The target was a minichromosome maintenance (MCM) C-terminal domain-containing protein from a Desulfurococcaceae archaeon, possibly represented here by a single domain. The binding site combined helical surface with two loop regions and presented both hydrophobic and charged side chains. The binder was a nanobody, numbered sequentially along its chain rather than by an antibody scheme. All structures and effects on binding were computed, and none was measured.

Target sequence: MGELENFLSLRPQARARYLTILKLLINPLRWSEVRAGVSVKLKREVSDKQLTHYLKELIDYGLIEKPITST

Starting nanobody: QVQLQESGGGLVQAGGSLRLSCAASGGTDSTNPIGWFRQAPGKEREFVAASSGRRGRTYYADSVRGRFTISRDNAKNTVYLEMNSLKPEDTAVYYCAATSEVSLAGRFPNSVDFWGQGTQVTVSS

Structure prediction before any mutation:
């Protein structure tokens, strides 16, 4: 059982959303591209706040890497 | 605005050791991954190692695993590459790198937005 399954087991109600994000990131993407892709894949409006929360949890757990923010 | 500055390169005998430093500033902090790449003459730039920002995870190319150690000093926003058991095939210009792309852990993105100047490492036989 890998780190991914440990992460998901603690968050069963959001499992599909996290897996969707991780599948999008098979190829690295800009932050804006992740946001766009998640909305398309989930076929519903995901609030910016919800998406930021999911990405932050993935970053904090160490499943994805936080990029440098450029202006 | 992001600036990366490598130091610590030089000449060393095979089997020897060297420590490279990458000082980061201008929009980076300890939560961002920093990677090391290298380029030997006539070859493509290749991934060497990366330090995850948040969890302190480290990633290594197979060719350097067990010989190189990456570490991070959060107070100085500096990443180090300790290179041991050096071989002539480690001879290259070493670059530190930062990215604006999101990636899965265990990978450093191929699209690098910010490179340092590079520091030459030469390993004599």
């Amino acid at each position: 059982m890998g780190e991914l399954e440990n992460f998901l087991s603690l968050r069963p109600q959001a499992r599909a959303r996290y897996l969707t994000i991780l599948k999008l990131l098979i190829n690295p993407l800009r932050w804006s591209e992740v946001r766009a892709g998640v909305s398309v894949k989930l076929k519903r409006e995901v609030s910016d706040k919800q998406l930021t929360h999911y990405l932050k949890e993935l970053i904090d757990y160490g499943l994805i890497e936080k990029p440098i923010t450029s202006t | 605005q992001v600036q990366l500055q490598e130091s610590g390169g030089g000449l060393v005998q095979a089997g020897g050791s060297l420590r490279l430093s990458c000082a980061a500033s201008g929009g980076t902090d300890s939560t961002n991954p920093i990677g090391w790449f290298r380029q030997a003459p006539g070859k493509e730039r290749e991934f060497v190692a990366a330090s995850s920002g948040r969890r302190g995870r480290t990633y290594y190319a197979d060719s350097v695993r067990g010989r190189f150690t990456i570490s991070r000093d959060n107070a100085k926003n500096t990443v180090y590459l300790e290179m041991n058991s050096l071989k002539p095939e480690d001879t290259a210009v070493y670059y530190c790198a930062a990215t604006s792309e999101v990636s899965l852990a265990g990978r450093f993105p191929n699209s690098v937005d910010f490179w340092g100047q590079g520091t030459q490492v030469t390993v004599s036989s």

In the starting model, the nanobody's CDR3 lay across the target's L22–V34 segment and its L63–I68 loop. CDR1 met the same loop, and CDR2 reached target E3, D60, Y61 and E65. Each trial was built on, and compared with, the best design up to that point, termed the baseline. Substitutions always refer to the nanobody.

Trial 1 introduced L104E in CDR3, and the variant ranked far worse. The leucine had rested against target L22 and L25, whereas the glutamate variant could not be placed reliably on the target. A carboxylate is costly to remove from water, and these two leucines presumably offered nothing in return.

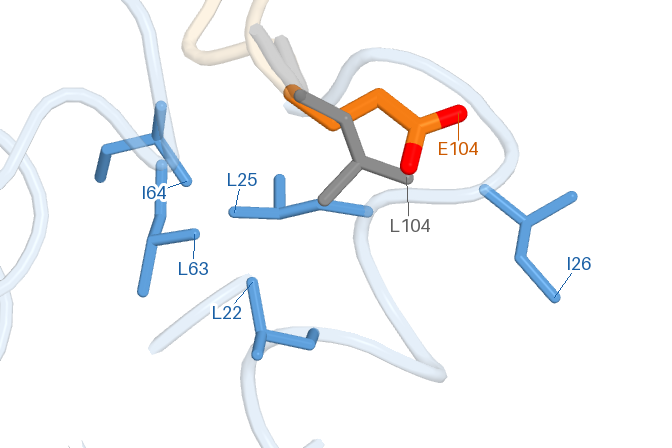
The L104E site with target L22, L25, I26, L63 and I64, showing the old side chain in gray, the new one in orange and target residues in blue. Here and below, any dashes link polar atoms that lie close in one sampled model; the text counts only contacts that most of the models share.

In trial 2, Y59I in CDR2 was predicted to be neutral. The tyrosine's hydrogen bond to target E65 disappeared, and isoleucine made no consistent contact. Elsewhere, nanobody D29 and R55 formed salt bridges with target K66 and E3, respectively, and the backbone of nanobody G106 bonded to E65. The tyrosine's bond therefore appeared replaceable, but with no net gain the baseline was kept.

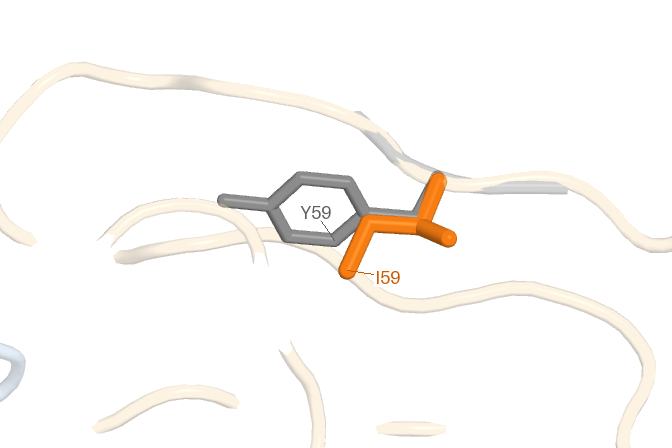
Y59I, with the old binder laid onto the new pose and no target residue near enough to be drawn.

Trial 3 tested L104G, which ranked far worse. Glycine removed the side chain that had covered target L22 and L25, and no dependable binding mode remained. Since no charge was introduced, the result suggested that the leucine's hydrophobic bulk was itself needed, although added loop flexibility may have contributed.

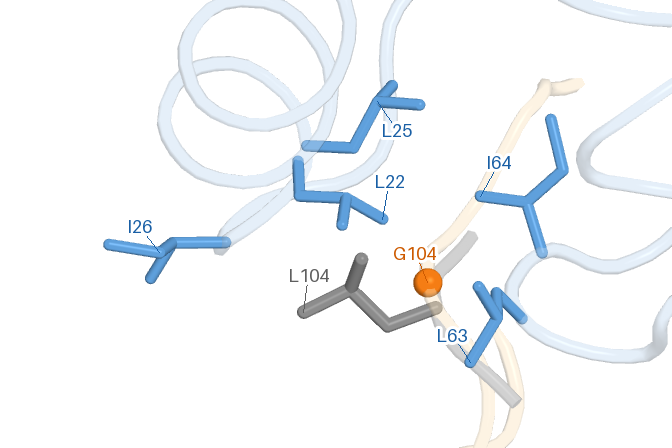
L104G beside target L22, L25, I26, L63 and I64.

The CDR2 substitution R55I, in trial 4, was predicted to be deleterious. Arginine had lain against target Y61, and with isoleucine the position of the nanobody became uncertain. A long, flexible side chain ending in a flat cationic group may suit an aromatic ring near acidic D60 better than a short, branched one.

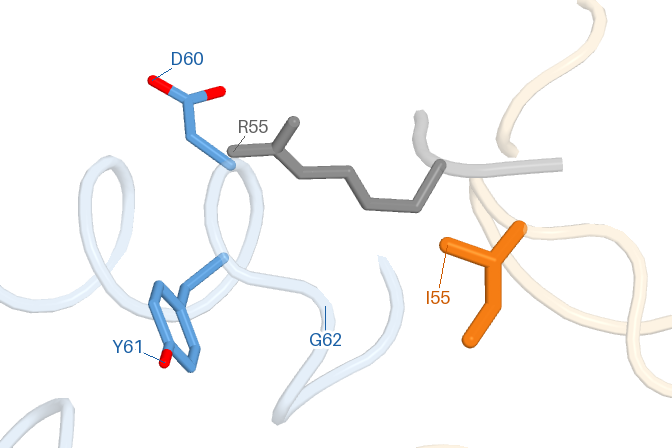
R55I and the neighboring target residues D60, Y61 and G62.

With A105G in CDR3, the design in trial 5 ranked about level with the baseline and was not adopted. Alanine had both touched target L63 and formed a backbone-to-backbone hydrogen bond with it. Glycine kept only the bond, implying that the methyl group contributed little.

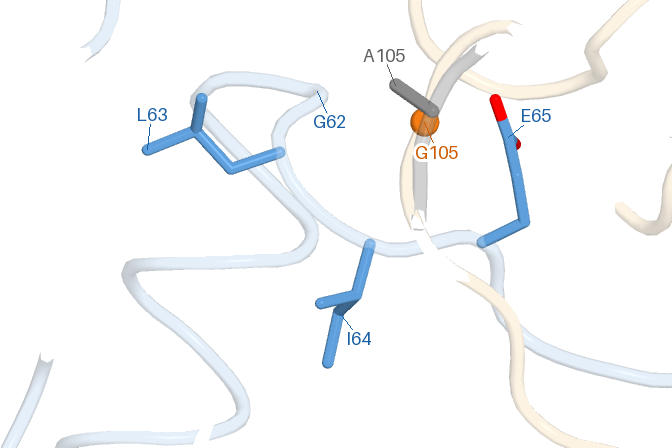
A105G alongside target G62, L63, I64 and E65.

Trial 6 placed a larger residue at the same position, A105I, and ranked worse. Isoleucine preserved both interactions with target L63 and also reached E65, while nanobody S111 gained a hydrogen bond to target R30. These extra contacts did not explain the decline. Possibly a β-branched residue strained the loop or shielded E65 from water, problems that alanine and glycine would avoid.

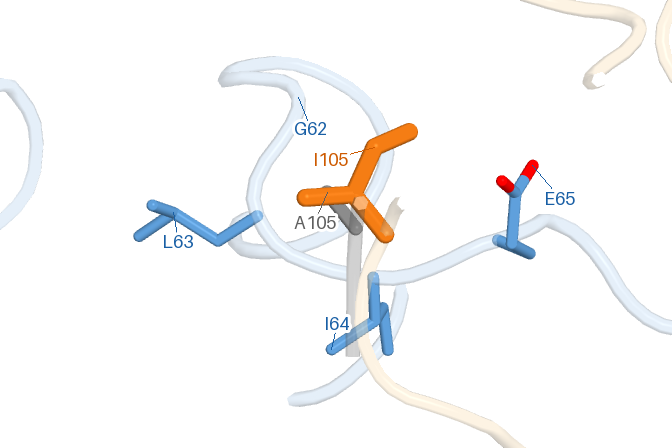
A105I alongside target G62, L63, I64 and E65.

In trial 7, S52R in CDR2 was predicted to be strongly deleterious. Serine had hydrogen-bonded to target E65. Arginine could in principle pair with that glutamate, but the variant yielded no trustworthy complex. The likeliest inference was that a position already within a serine's reach of the target had no room for so long a side chain.

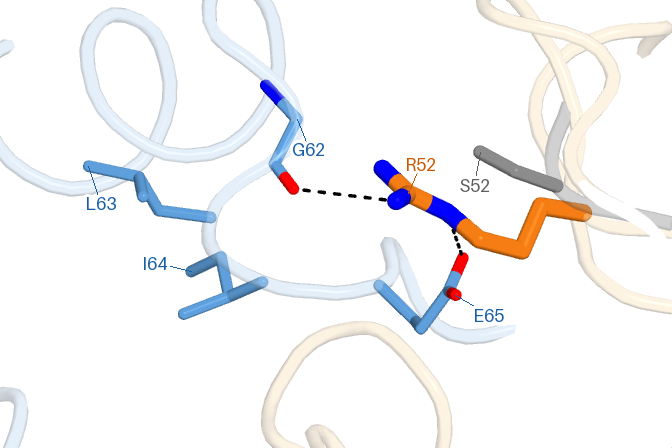
S52R near the target segment G62, L63, I64 and E65.

Trial 8 examined V102R in CDR3, and this design ranked far worse. Valine had occupied a hydrophobic pocket formed by target L25, W31, V34, I64 and P67, with its backbone bonded to that of L29. The arginine variant had no well-defined placement, consistent with the cost of burying a charge among nonpolar groups.

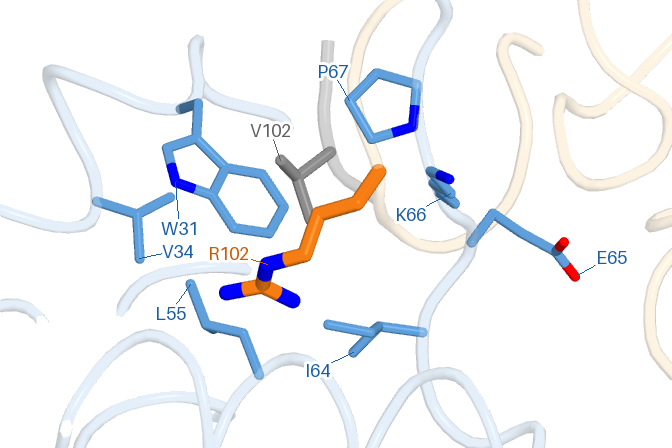
V102R, with the variant laid onto the earlier design's pose, among target W31, V34, L55, I64, E65, K66 and P67.

S111R, the CDR3 substitution of trial 9, ranked better and became the baseline. Serine had only grazed target R30, whereas arginine formed a salt bridge with target E33, albeit close to the like charge of R30. Nanobody E101 lost its contact with R30, and nanobody L104 its contact with target L22. The new ion pair plausibly outweighed these costs.

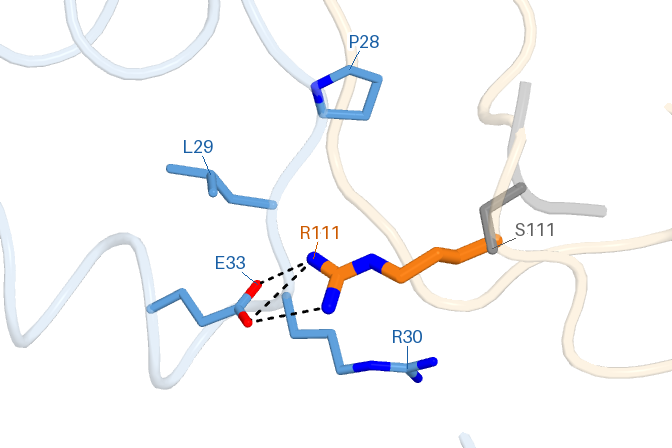
S111R with target P28, L29, R30 and E33.

Trial 10 made the CDR3 substitution F114A, with a strongly deleterious predicted effect. The phenylalanine had been one of several nanobody residues surrounding target I68, along with V2, T28, N32 and A98. Without the ring, the complex could not be modelled with confidence. It probably formed one wall of that enclosure and may also have supported the base of CDR3.

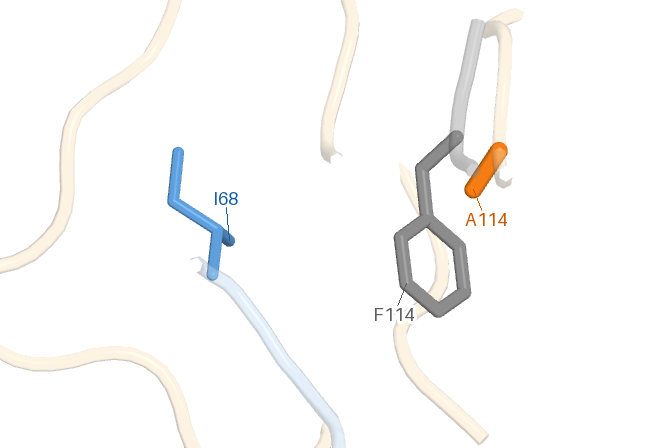
F114A next to target I68.

In trial 11, V102F was predicted to be beneficial and was carried forward. In the baseline, valine contacted target L25, I64 and P67. Phenylalanine gave up I64 but kept the other two and reached W31, L55 and I59. The backbone bond to target L29 persisted, and nanobody L104 regained target L22. Read with V102R, this suggested that the pocket had spare room for a larger residue, provided it was nonpolar.

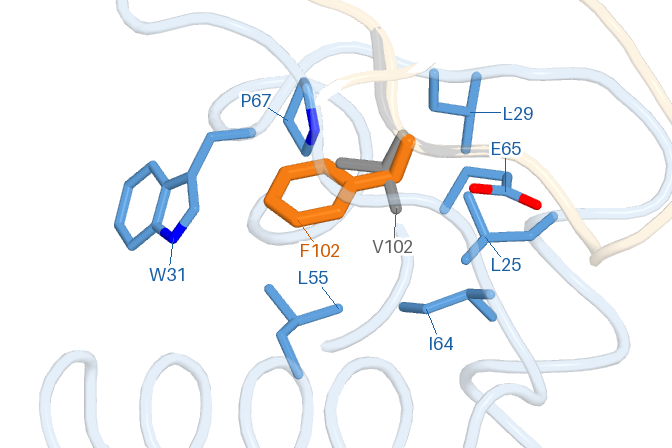
V102F among target L25, L29, W31, L55, I64, E65 and P67.

Trial 12 combined P33A/S103F/N110Q, the first in CDR1 and the others in CDR3. The variant ranked better, and all three substitutions entered the baseline. Alanine touched target E65 as proline had, and neither residue at position 110 made a persistent contact. Phenylalanine retained the serine's contact with target P28 and its backbone bond to E65, and additionally lay against E65.

The wider interface also shifted. The backbones of nanobody G27 and G53 gained hydrogen bonds to target T69 and E65, respectively, while the nanobody lost the bonds from Y59 to E65 and from R107 to target I26, as well as the R111 salt bridge. The gain could not be assigned to any one substitution.

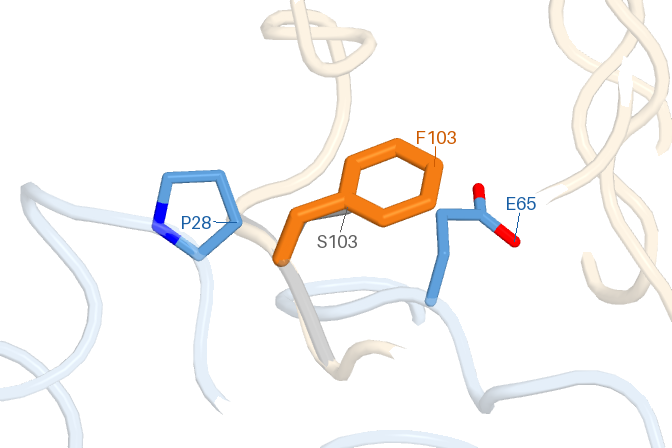
S103F, one of the three substitutions, with target P28 and E65.

F103I, in trial 13, ranked far worse. Isoleucine kept the contact with target P28 and the backbone bond to E65 but no longer lay against E65. The hydrogen bonds from nanobody G27 and N32 to target T69 and K66 were also lost, and new contacts by nanobody R55, R107 and Q110 did not compensate. Hydrophobicity alone seemed insufficient where a flat ring had spanned two target residues.

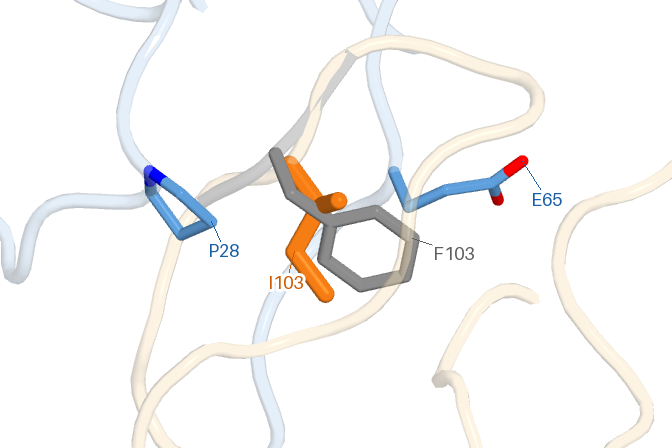
F103I with target P28 and E65.

Trial 14 tested F103D, which was predicted to be strongly deleterious. Aspartate preserved the P28 contact and the backbone bond but lost the ring's contact with target E65. Nanobody A33 and G53 also disengaged from E65, and G27 from T69, although Y59 and R107 gained hydrogen bonds. Repulsion from E65 may have played a part, but the result with uncharged isoleucine pointed to loss of the ring as the shared cause.

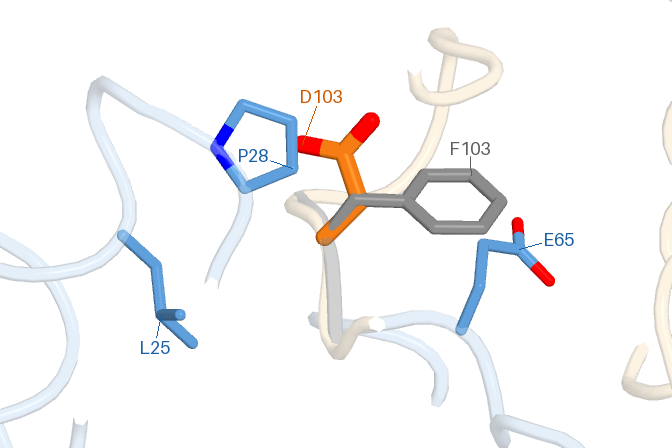
F103D with target L25, P28 and E65.

The predicted effect of F114Y in trial 15 was neutral, so phenylalanine was retained. Tyrosine maintained the contact with target I68, and its hydroxyl added no evident interaction. Set against F114A, this indicated that either aromatic ring could serve.

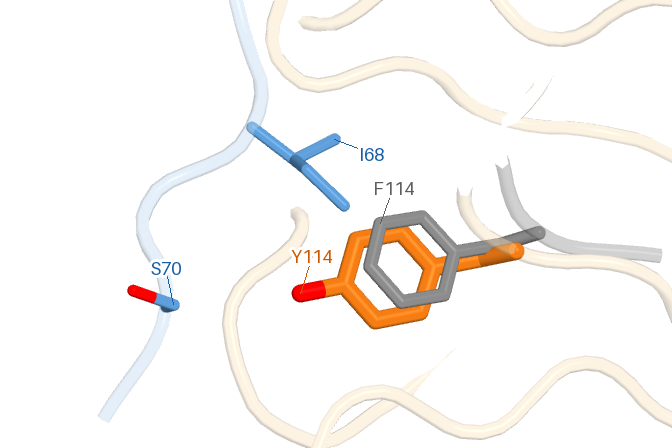
F114Y beside target I68 and S70.

Trial 16 brought together T31V/A98W/L104I, spanning CDR1 and CDR3, and ranked far worse. Valine could not reproduce the threonine's hydrogen bond to target K66 and only brushed I68. Tryptophan lost the alanine's contact with I68, and isoleucine retained target L25 but not L22. Nanobody T28, A33 and S52 also lost contacts, while R107, Q110 and R111 gained some. Each substitution removed an interaction, so none could be singled out as the cause.

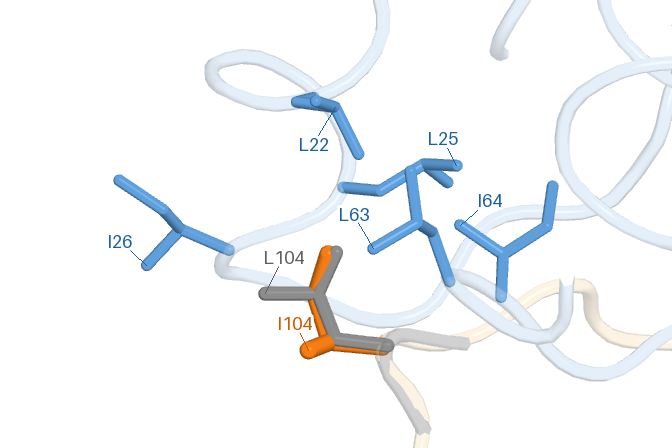
L104I, one of the three substitutions, with target L22, L25, I26, L63 and I64.

In trial 17, T28I in CDR1 ranked better and was adopted. Both threonine and isoleucine contacted target I68, and the only other change was loss of the bond from nanobody S52 to target E65. The contacts alone did not account for the gain, though replacing a hydroxyl with hydrocarbon plausibly gave I68 a more compatible neighbor.

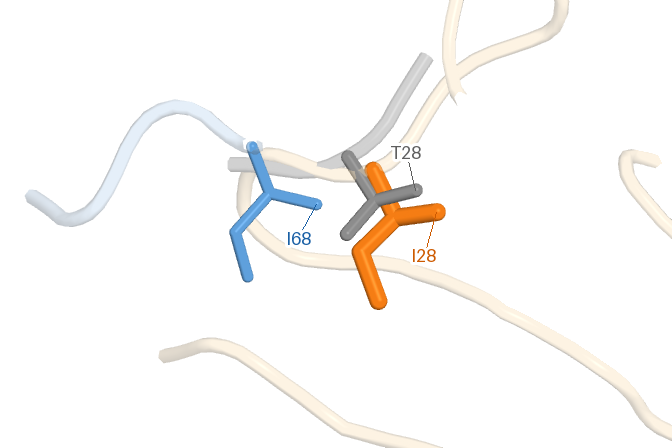
T28I next to target I68.

The best design overall carried T28I/P33A/V102F/S103F/N110Q/S111R. It ranked far better than the starting nanobody, and its interface was predicted with confidence.

Final nanobody: QVQLQESGGGLVQAGGSLRLSCAASGGIDSTNAIGWFRQAPGKEREFVAASSGRRGRTYYADSVRGRFTISRDNAKNTVYLEMNSLKPEDTAVYYCAATSEFFLAGRFPQRVDFWGQGTQVTVSS

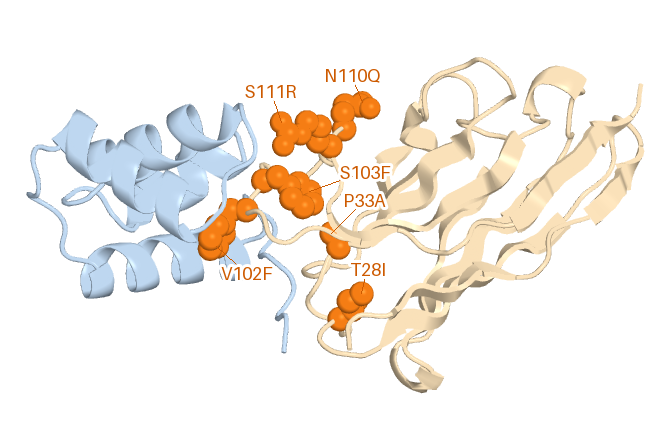
The whole final complex, with the target in pale blue, the nanobody in pale orange and side chains that differ from the start as orange spheres.

Overall, the predictions favored a hydrophobic CDR3 tip held by backbone hydrogen bonds to target L29, L63 and E65. Nanobody position 102 did best with phenylalanine in the pocket lined by target L25, W31, L55, I59 and P67. Position 103 favored an aromatic ring across target P28 and E65, and position 104 a leucine against target L22 and L25. A second hydrophobic center enclosed target I68 and was best served by phenylalanine or tyrosine at 114 and isoleucine at 28.

Around this core, the predictions favored small residues at nanobody positions 52 and 105 and arginine at 55, beside target Y61. Nanobody R54, R57 and D113 formed salt bridges with target D60, E3 and R30, respectively, but were not varied. Arginine at 111 was favorable when introduced, although its salt bridge was absent from the final model. The changes predicted to be most harmful, and so to be avoided, were charge at 102, 103 or 104, removal of the side chain at 104, loss of the ring at 103 or 114, and a long arginine at 52.